# Editing an antibody Fv against a DUF192 protein

The target was a DUF192 domain-containing protein from Eubacteriales, possibly one domain of the full protein: MKIYNVTRDRCLADTAIMSDNFFSRLRGLMGRSSLPSGCCMVIKPCRSIHTMFMRFSLDVLFVDRRNKVVAMVCDLSPFRFSRYIKQACLAIEFPAGSLKSTGTVPGDLIEIMMHK

The starting heavy and light chains, each numbered sequentially, were: VH: QVQLQQSDAELVKPGASVKISCKASGYDFTYVRMHWAKQKPEQGLEWIGYIDPRNGDTKYNEKFKGKATLTADKSSSTAYMQLNSLTSEDSAVYFCKRGRIGHWGQGTTLTVSS VL: DIQMTQSPASLSVSVGETVTITCRASENIYNSLAWYQQKQGKSPQLLVYAANILQDGVPSRFSGSGSGTQYSLKINSLQSEDFGSYYCQHYFSPEGTFGGGTRLEIK

Here is the predicted structure of the unmutated complex.
């Protein structure tokens, strides 16, 4: 399961972990020492992210119900809160630095693809 | 705002070659593949291929290998499609398209007549 | 390559009627499907993406549905400006192919 920027024709992550129940959403990536390169976590539903008790920084995309990027937070350090993104229906967490080389910007179309 | 401005209509003789241009603006040309499509009158759309302007990588529909050649010029933010050995079957409207879906150029009509 | 089969090839209908156009993919495309409207002499314009999401500015009388290999575009209460050609396209892979098209004409 890949996360894909359709607008730019770029793969953002090769492996996505879904976090779609109350406890997995609450826990997120807390306590982990890293997230492997090419991996991400999808948190749905989600309009805000915290990094409390995390051990590494994240790049975060907030995506609306139209599959469009509505906000990005790059290099979000541990022990921080993102602002509340009213339009967002999910968030995608990547290792810090994952998004810079992709050219991803707000307004881009994001899709989850079962593509090799 | 994203814009794709294609070159003017062409009238050419069989056996000639033509080069159609697509000038992009309103986005970073190097971060999005440029696709091309063919449409004959009263017929559907055919995908020709794409070029990745960042590195020049191309992919072609097998039907158009040898017929079409895709290039890109980063400095002018312009994609090109050259069509060779033209026949009446090549008479069509040709579109450039930014990425897999989304914005299309206005089209370039090619007429091949003796 | 993924083949797209679109039907019907043409429709003759009156203003106010409801129209449904269908598109079948030769394999699962995981809702990576777009619908376009094309007026005579113009370039295609995106109506629907991700099978069921309306592009900004598209009237709510348009709706997309489907999953897997079967997809539909529905136009409720057809208006005079809705006549023209309609195409589906998958974008599951870079080689996104188009359906054969549907010409929607005034009866």
């Amino acid at each position: 399961m890949k996360i894909y920027n359709v607008t730019r024709d770029r793969c953002l992550a090769d492996t996505a972990i879904m976090s779609d129940n109350f406890f997995s959403r609450l826990r997120g990536l807390m306590g982990r020492s890293s997230l492997p390169s090419g991996c991400c976590m999808v948190i749905k539903p989600c309009r805000s992210i915290h990094t409390m008790f995390m051990r590494f920084s994240l790049d975060v995309l907030f995506v609306d119900r139209r599959n469009k990027v509505v906000a990005m937070v790059c290099d979000l350090s541990p022990f921080r809160f993102s602002r509340y993104i009213k339009q967002a229906c999910l968030a995608i967490e990547f290792p810090a630095g994952s998004l810079k080389s992709t050219g991803t910007v707000p307004g881009d179309l994001i899709e989850i693809m079962m593509h090799k | 705002q994203v814009q794709l401005q294609q070159s003017d209509a062409e009238l050419v003789k069989p056996g000639a070659s033509v080069k159609i241009s697509c000038k992009a603006s309103g986005y970073d040309f190097t971060y999005v593949r440029m696709h091309w499509a063919k449409q004959k009158p009263e017929q559907g759309l055919e995908w020709i291929g794409y070029i990745d302007p960042r590195n020049g990588d191309t992919k072609y529909n097998e039907k158009f290998k040898g017929k079409a050649t895709l290039t890109a010029d980063k400095s002018s933010s312009t994609a090109y499609m050259q069509l060779n050995s033209l026949t009446s079957e090549d008479s069509a409207v040709y579109f450039c398209k930014r990425g897999r879906i989304g914005h299309w150029g206005q089209g370039t009509t090619l007429t091949v007549s003796s | 390559d993924i083949q797209m089969t679109q039907s019907p090839a043409s429709l003759s209908v009156s203003v106010g009627e409801t129209v449904t156009i269908t598109c079948r993919a030769s394999e699962n495309i995981y809702n990576s499907l777009a619908w376009y409207q094309q007026k005579q002499g113009k370039s295609p314009q995106l109506l629907v993406y991700a099978a069921n999401i309306l592009q900004d500015g598209v009237p709510s009388r348009f709706s997309g549905s489907g999953s897997g290999t079967q997809y539909s575009l529905k136009i409720n209460s057809l208006q005079s400006e809705d006549f023209g050609s309609y195409y589906c396209q998958h974008y599951f892979s870079p080689e996104g192919t188009f359906g054969g098209g549907t010409r929607l004409e005034i009866k």

Every structure and outcome here came from a structure prediction model, and none was tested by experiment.

Round 1. Heavy Y31T and R33K, both in CDR-H1, together made the antibody more likely to bind, by the model. Heavy Tyr31 had rested against the target's Thr102 and Gly103. The smaller threonine stayed beside Gly103 and added a hydrogen bond to the target's Arg8. Heavy Arg33 had formed a salt bridge with target Asp9, but it also lay near the positive charge of target Arg10. Lysine hydrogen-bonded to the Asp9 backbone instead and no longer sat close to Arg10. The new bonds or the eased repulsion could each have helped, so neither edit could claim the credit alone. Both were carried forward in the current lead.

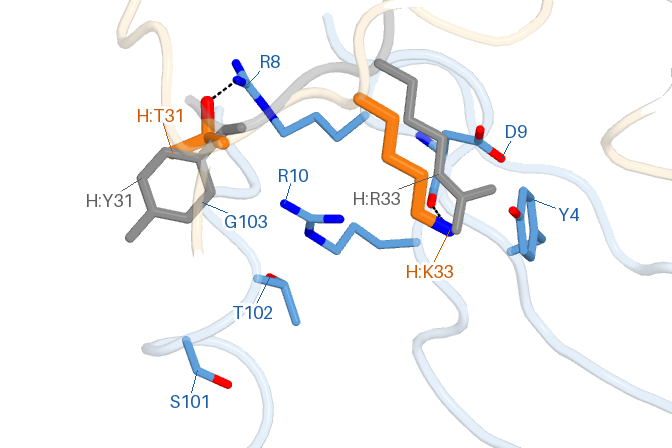
Heavy Y31T and R33K near target Arg8, Asp9, Arg10, Thr102 and Gly103, with old side chains in gray, new ones in orange and target residues in blue. In every panel, a dashed line is a polar contact in that particular model; the discussion ignores those that don't recur across predictions.

Round 2. Heavy T31D with light Y91R was predicted to be very harmful. Heavy Thr31 had been hydrogen-bonding to target Arg8. Light Tyr91, in CDR-L3, had lain against the target's Val6, Glu111 and Met113 and hydrogen-bonded to Glu111. On paper, aspartate complements Arg8 and arginine complements Glu111, yet the model could not place this variant reliably. Charged groups are costly to bury unless their partners are well aligned, which may have been the trouble at either site. Both edits were dropped.

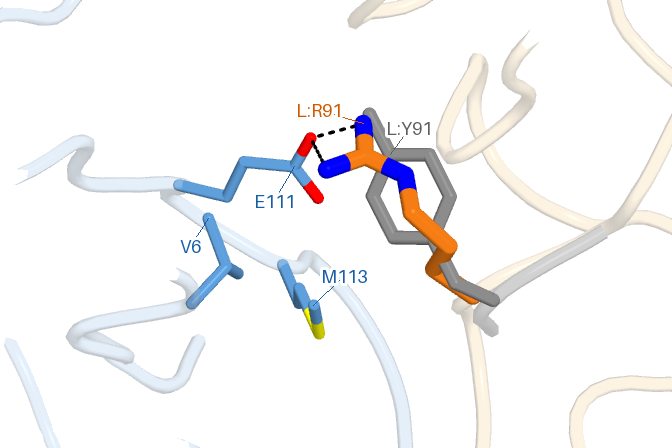
Light Y91R with target Val6, Glu111 and Met113.

Round 3. Heavy G99V, in CDR-H3, left the antibody far less likely to bind, by the model. The glycine had only grazed the target's Thr7 and Asp9, and with valine no dependable complex emerged. A branched side chain may not have fitted there, or the loop may have needed a backbone shape that glycine adopts easily. Gly99 stayed.

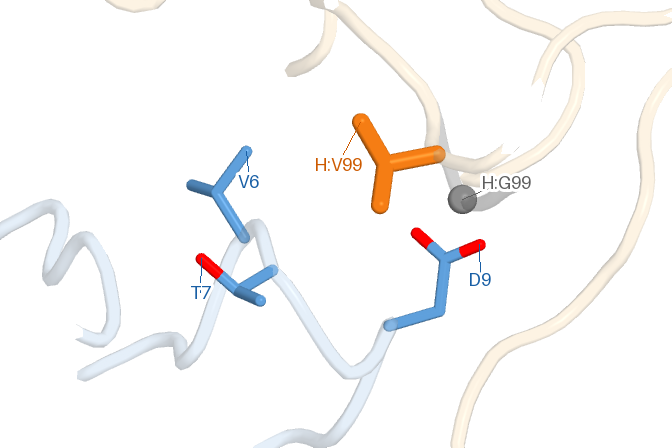
Heavy G99V with target Val6, Thr7 and Asp9.

Round 4. Light S32E, in CDR-L1, was predicted to be helpful. Serine had made only slight contact with the target's Glu111 and Met113, whereas the longer glutamate lay against both, despite sharing a negative charge with Glu111. Elsewhere, heavy Lys33 gained a salt bridge to target Asp9, and the backbone of light Phe92 hydrogen-bonded to target Lys116. Heavy Arg100 lost some packing against Asp9 and came near the like charge of Lys116. The fuller contact and new bonds apparently outweighed these drawbacks, and this variant became the current lead.

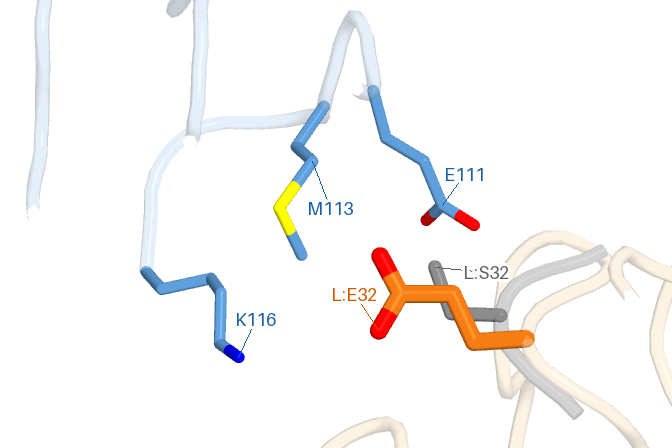
Light S32E with target Glu111, Met113 and Lys116.

Round 5. The model rated heavy T31L plus light D56S as much less likely to bind and could not settle on a position for the antibody. Leucine has no hydroxyl with which to keep heavy Thr31's hydrogen bond to target Arg8. Light Asp56, in CDR-L2, had only brushed target Arg66, but serine removed a negative charge from beside that basic residue. Either loss might have mattered, and neither edit was kept.

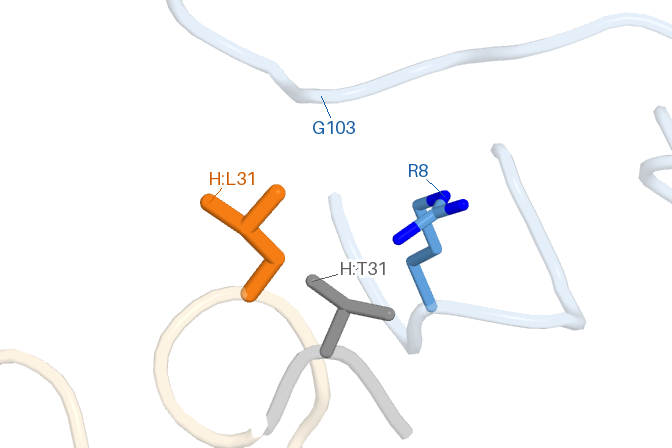
Heavy T31L with target Arg8 and Gly103.

Round 6. Heavy I101F, in CDR-H3, was strongly harmful in the prediction. The isoleucine had been just within reach of target Leu109, so a larger hydrophobic residue might have filled a gap. With phenylalanine, however, there was no trustworthy arrangement of the complex. The rigid ring may have been too bulky or the wrong shape for the space, and the current lead kept Ile101.

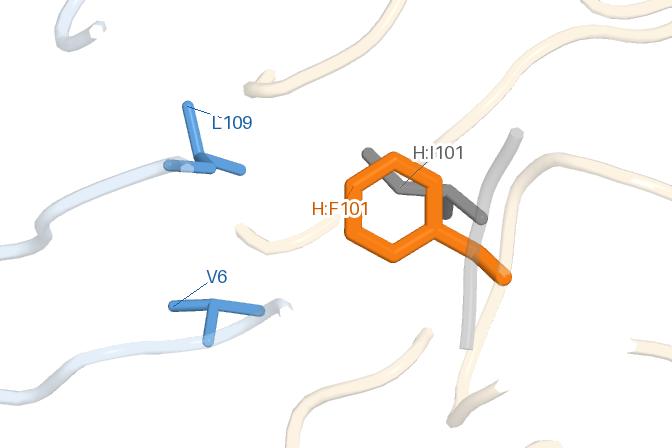
Heavy I101F with target Val6 and Leu109.

Round 7. With light I53T, in CDR-L2, the predicted chance of binding fell sharply. Threonine still leaned on target Arg66, as isoleucine had, so the local contact did not explain the size of the fall. Farther away, light Glu32 lost its packing against target Glu111, and light Tyr91 lost its hydrogen bond to the same residue. The heavy chain gained a hydrogen bond from His35 to target Asp9 and a salt bridge from Asp52 to target Arg10, but these did not make up the difference. The smaller, more polar residue may have let the whole antibody shift. The edit was discarded.

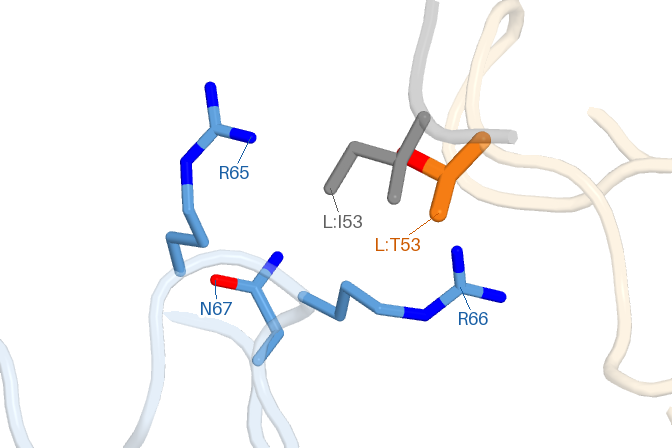
Light I53T with target Arg65, Arg66 and Asn67.

Round 8. Heavy R100M and light F92W, taken together, were predicted to do severe harm. Heavy Arg100, in CDR-H3, had made a hydrogen bond to target Tyr4 and a salt bridge to target Asp9. Methionine would remove the repulsion from target Lys116, but it could not replace that polar pairing. In CDR-L3, light Phe92 had rested against Lys116 and bonded to it through the backbone, and tryptophan added bulk there. The model offered no reliable structure to help separate the two effects, and the current lead stood.

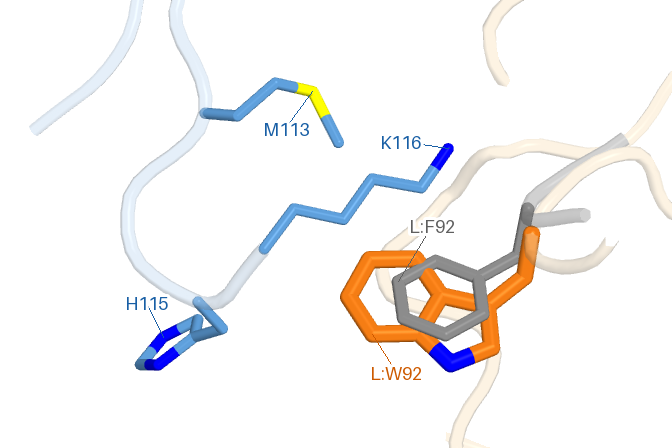
Light F92W with target Met113, His115 and Lys116.

Round 9. Pairing heavy T31V with light Y91F made binding far less likely, by the model. Each edit removed a hydroxyl while roughly preserving the shape of the side chain. Heavy Thr31 had been hydrogen-bonded to target Arg8, and light Tyr91 to target Glu111. The variant could not be docked with confidence, which suggested that at least one of these polar groups mattered. Neither edit went forward.

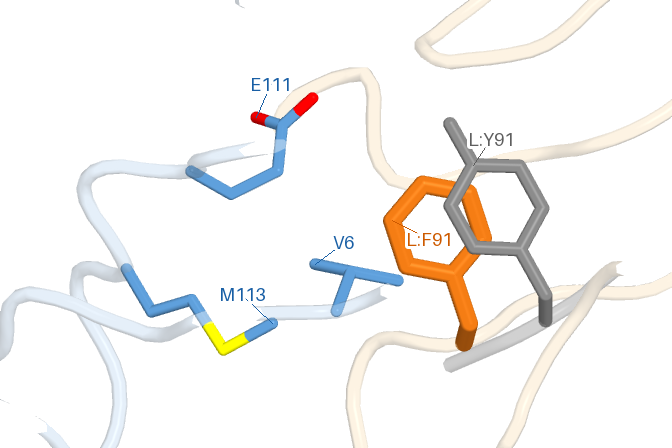
Light Y91F with target Val6, Glu111 and Met113.

Round 10. Heavy T31I combined with heavy R100N was also predicted to be very harmful, and its placement on the target was uncertain. Isoleucine lacks the hydroxyl that heavy Thr31 could offer target Arg8. Asparagine is polar, but it is shorter than arginine and uncharged, so it could not reproduce heavy Arg100's salt bridge to target Asp9. Both edits disturbed the grip on the same short stretch of the target, and both were set aside.

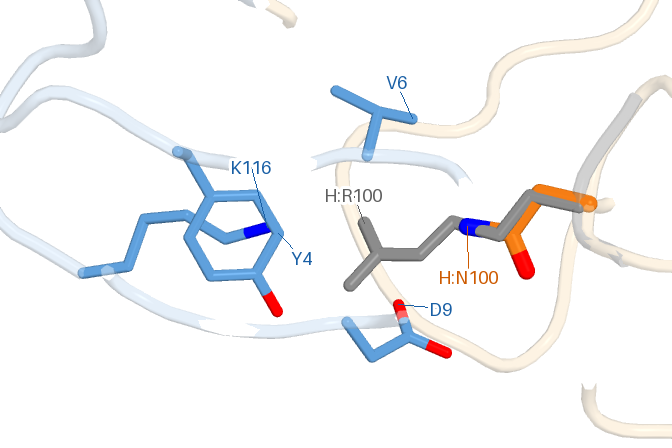
Heavy R100N with target Tyr4, Val6, Asp9 and Lys116, the variant laid onto the earlier design's pose.

Round 11. Light Y49I, a framework edit, gave a design that the model judged less likely to bind. The tyrosine had hydrogen-bonded to the backbone of target Arg66 and pressed against Arg66 and Leu109. Isoleucine only skimmed those residues and Asn67. Heavy Ile101 gained contact with Leu109, while light Tyr30 traded target Met114 for His115. The site seemed to need tyrosine's reach and polar tip, so Tyr49 was retained.

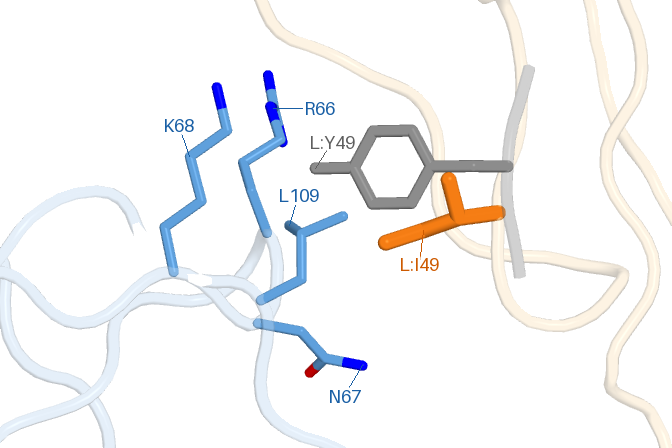
Light Y49I with target Arg66, Asn67, Lys68 and Leu109.

Round 12. Light Y30R, in CDR-L1, was predicted to be harmful. The tyrosine had sat against target Met114, a natural partner for an aromatic ring. Arginine made only glancing contact with the target's Met114, His115 and Lys116. The hydrogen bonds from light Tyr91 to target Glu111 and from the light Phe92 backbone to Lys116 also disappeared. Replacing a ring with a flexible, positive side chain probably loosened this edge of the interface. The current lead was unchanged.

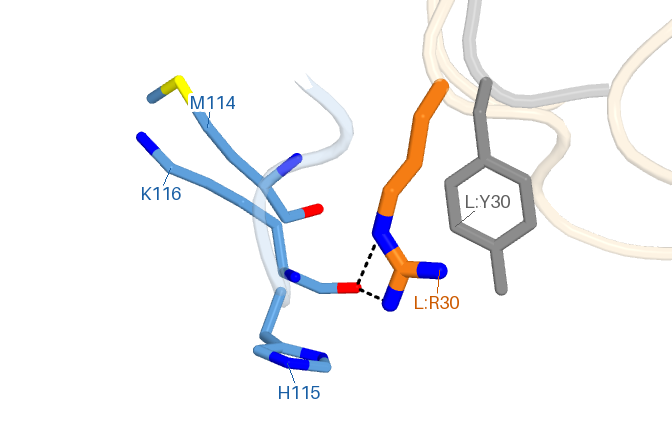
Light Y30R with target Met114, His115 and Lys116.

Round 13. Light Y91F on its own lowered the modelled likelihood of binding. Phenylalanine lay against the target's Val6 and Glu111 but could not make tyrosine's hydrogen bond to Glu111. A new salt bridge from light Asp56 to target Lys68 and closer contact between heavy Ile101 and target Leu109 did not compensate, and the edit was dropped. This pointed to a real role for the hydroxyl. The decline was milder than in round 9, suggesting that heavy T31V had added to the damage there.

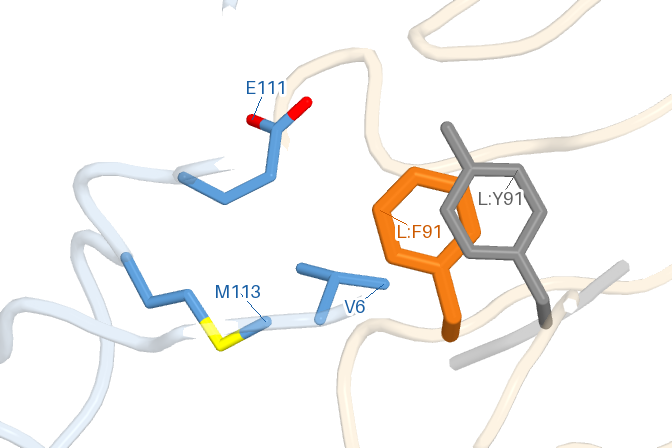
Light Y91F with target Val6, Glu111 and Met113.

Round 14. For heavy T31V with light I53Y, the prediction was one of serious harm, with no dependable structure for the complex. Valine again removed the hydroxyl beside target Arg8, while tyrosine put a large ring where light Ile53 had met target Arg66. Every replacement of heavy Thr31 had fared badly, but each came with a second edit, so its importance remained an inference. Both edits were left behind.

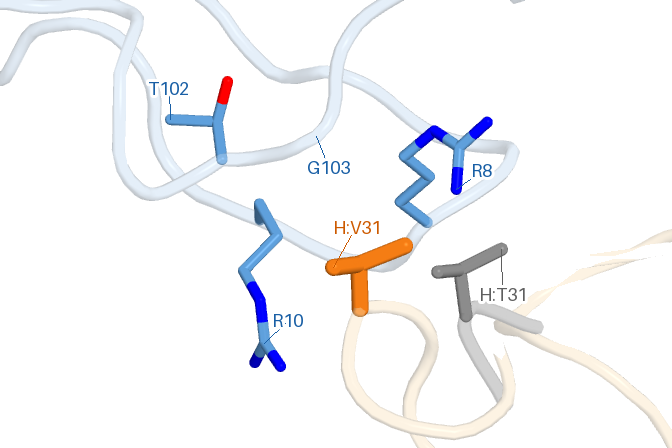
Heavy T31V with target Arg8, Arg10, Thr102 and Gly103.

Round 15. Heavy V32A, in CDR-H1, made the antibody much more likely to bind, by the model. Alanine touched target Arg8 just as valine had, and the gains appeared next door. The backbones of heavy Thr30 and Thr31 both hydrogen-bonded to target Arg10, and Thr31 settled against target Thr102. Trimming the side chain plausibly let the loop sit closer to the target. Heavy Lys33 gave up its salt bridge to target Asp9, and heavy Arg100 lost its hydrogen bond to target Tyr4 but also escaped the like charge of Lys116. This variant took over as the current lead.

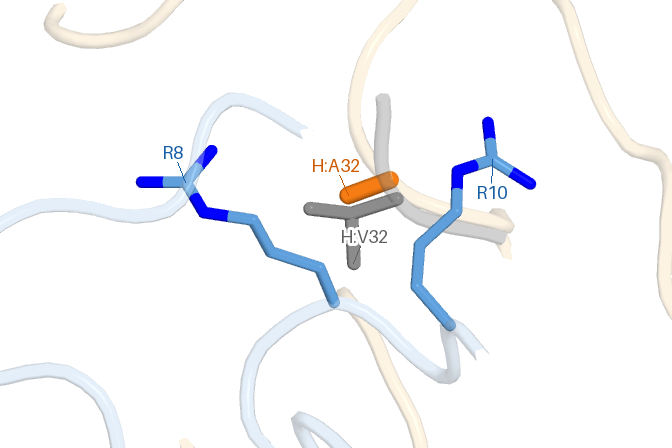
Heavy V32A with target Arg8 and Arg10, the old binder laid onto the new pose.

Round 16. Heavy D57N and light S93T were predicted to be harmless, leaving the chance of binding about where it was. Neither position, in CDR-H2 and CDR-L3 respectively, had lasting contact with the target before or after the edits. Conservative changes outside the contact surface probably had little to act on, and they were not adopted.

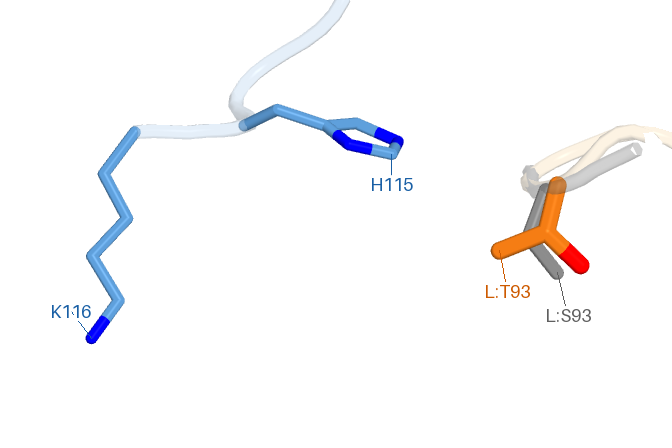
Light S93T with target His115 and Lys116.

The best design overall was the one from round 15, carrying heavy Y31T, V32A and R33K and light S32E. The model placed it confidently and rated it far more likely to bind than the starting antibody. Its sequences were: VH: QVQLQQSDAELVKPGASVKISCKASGYDFTTAKMHWAKQKPEQGLEWIGYIDPRNGDTKYNEKFKGKATLTADKSSSTAYMQLNSLTSEDSAVYFCKRGRIGHWGQGTTLTVSS VL: DIQMTQSPASLSVSVGETVTITCRASENIYNELAWYQQKQGKSPQLLVYAANILQDGVPSRFSGSGSGTQYSLKINSLQSEDFGSYYCQHYFSPEGTFGGGTRLEIK

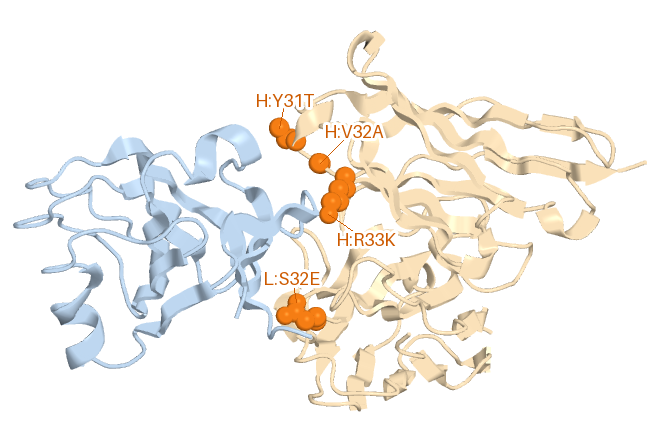
The whole final complex, with the target in pale blue, the antibody in pale orange and the side chains that differ from the start as orange spheres.

At the target's Arg8, Asp9 and Arg10, the predictions favored a compact CDR-H1 with well-placed polar groups. The clearest gain came from a small alanine at heavy 32, with the neighboring backbone bonding to Arg10. Heavy Thr31 bonded to Arg8, Lys33 and His35 met Asp9, and Asp52 paired with Arg10. In CDR-H3, the preferred residues were glycine at 99, a positive arginine at 100 facing Asp9, and isoleucine at 101 against Val6 and Leu109. The support for heavy Thr31, Lys33 and Arg100 came only from paired edits.

For the light chain, the model favored tyrosines at 49 and 91, each supplying a ring for packing and a hydroxyl for bonding, to the target's Arg66 backbone and Glu111 respectively. It also preferred the ring of Tyr30 against target Met114, the longer Glu32 against Glu111 and Met113, and hydrophobic Ile53 against Arg66, with Asp56 pairing with Arg66 and Lys68. The predictions argued against adding bulk at heavy 99 or 101, giving up those tyrosines or making light 53 small and polar. They also cautioned against choosing residues by charge alone, since an apparently complementary pair of edits fared badly while a glutamate beside the target's own Glu111 was predicted to help.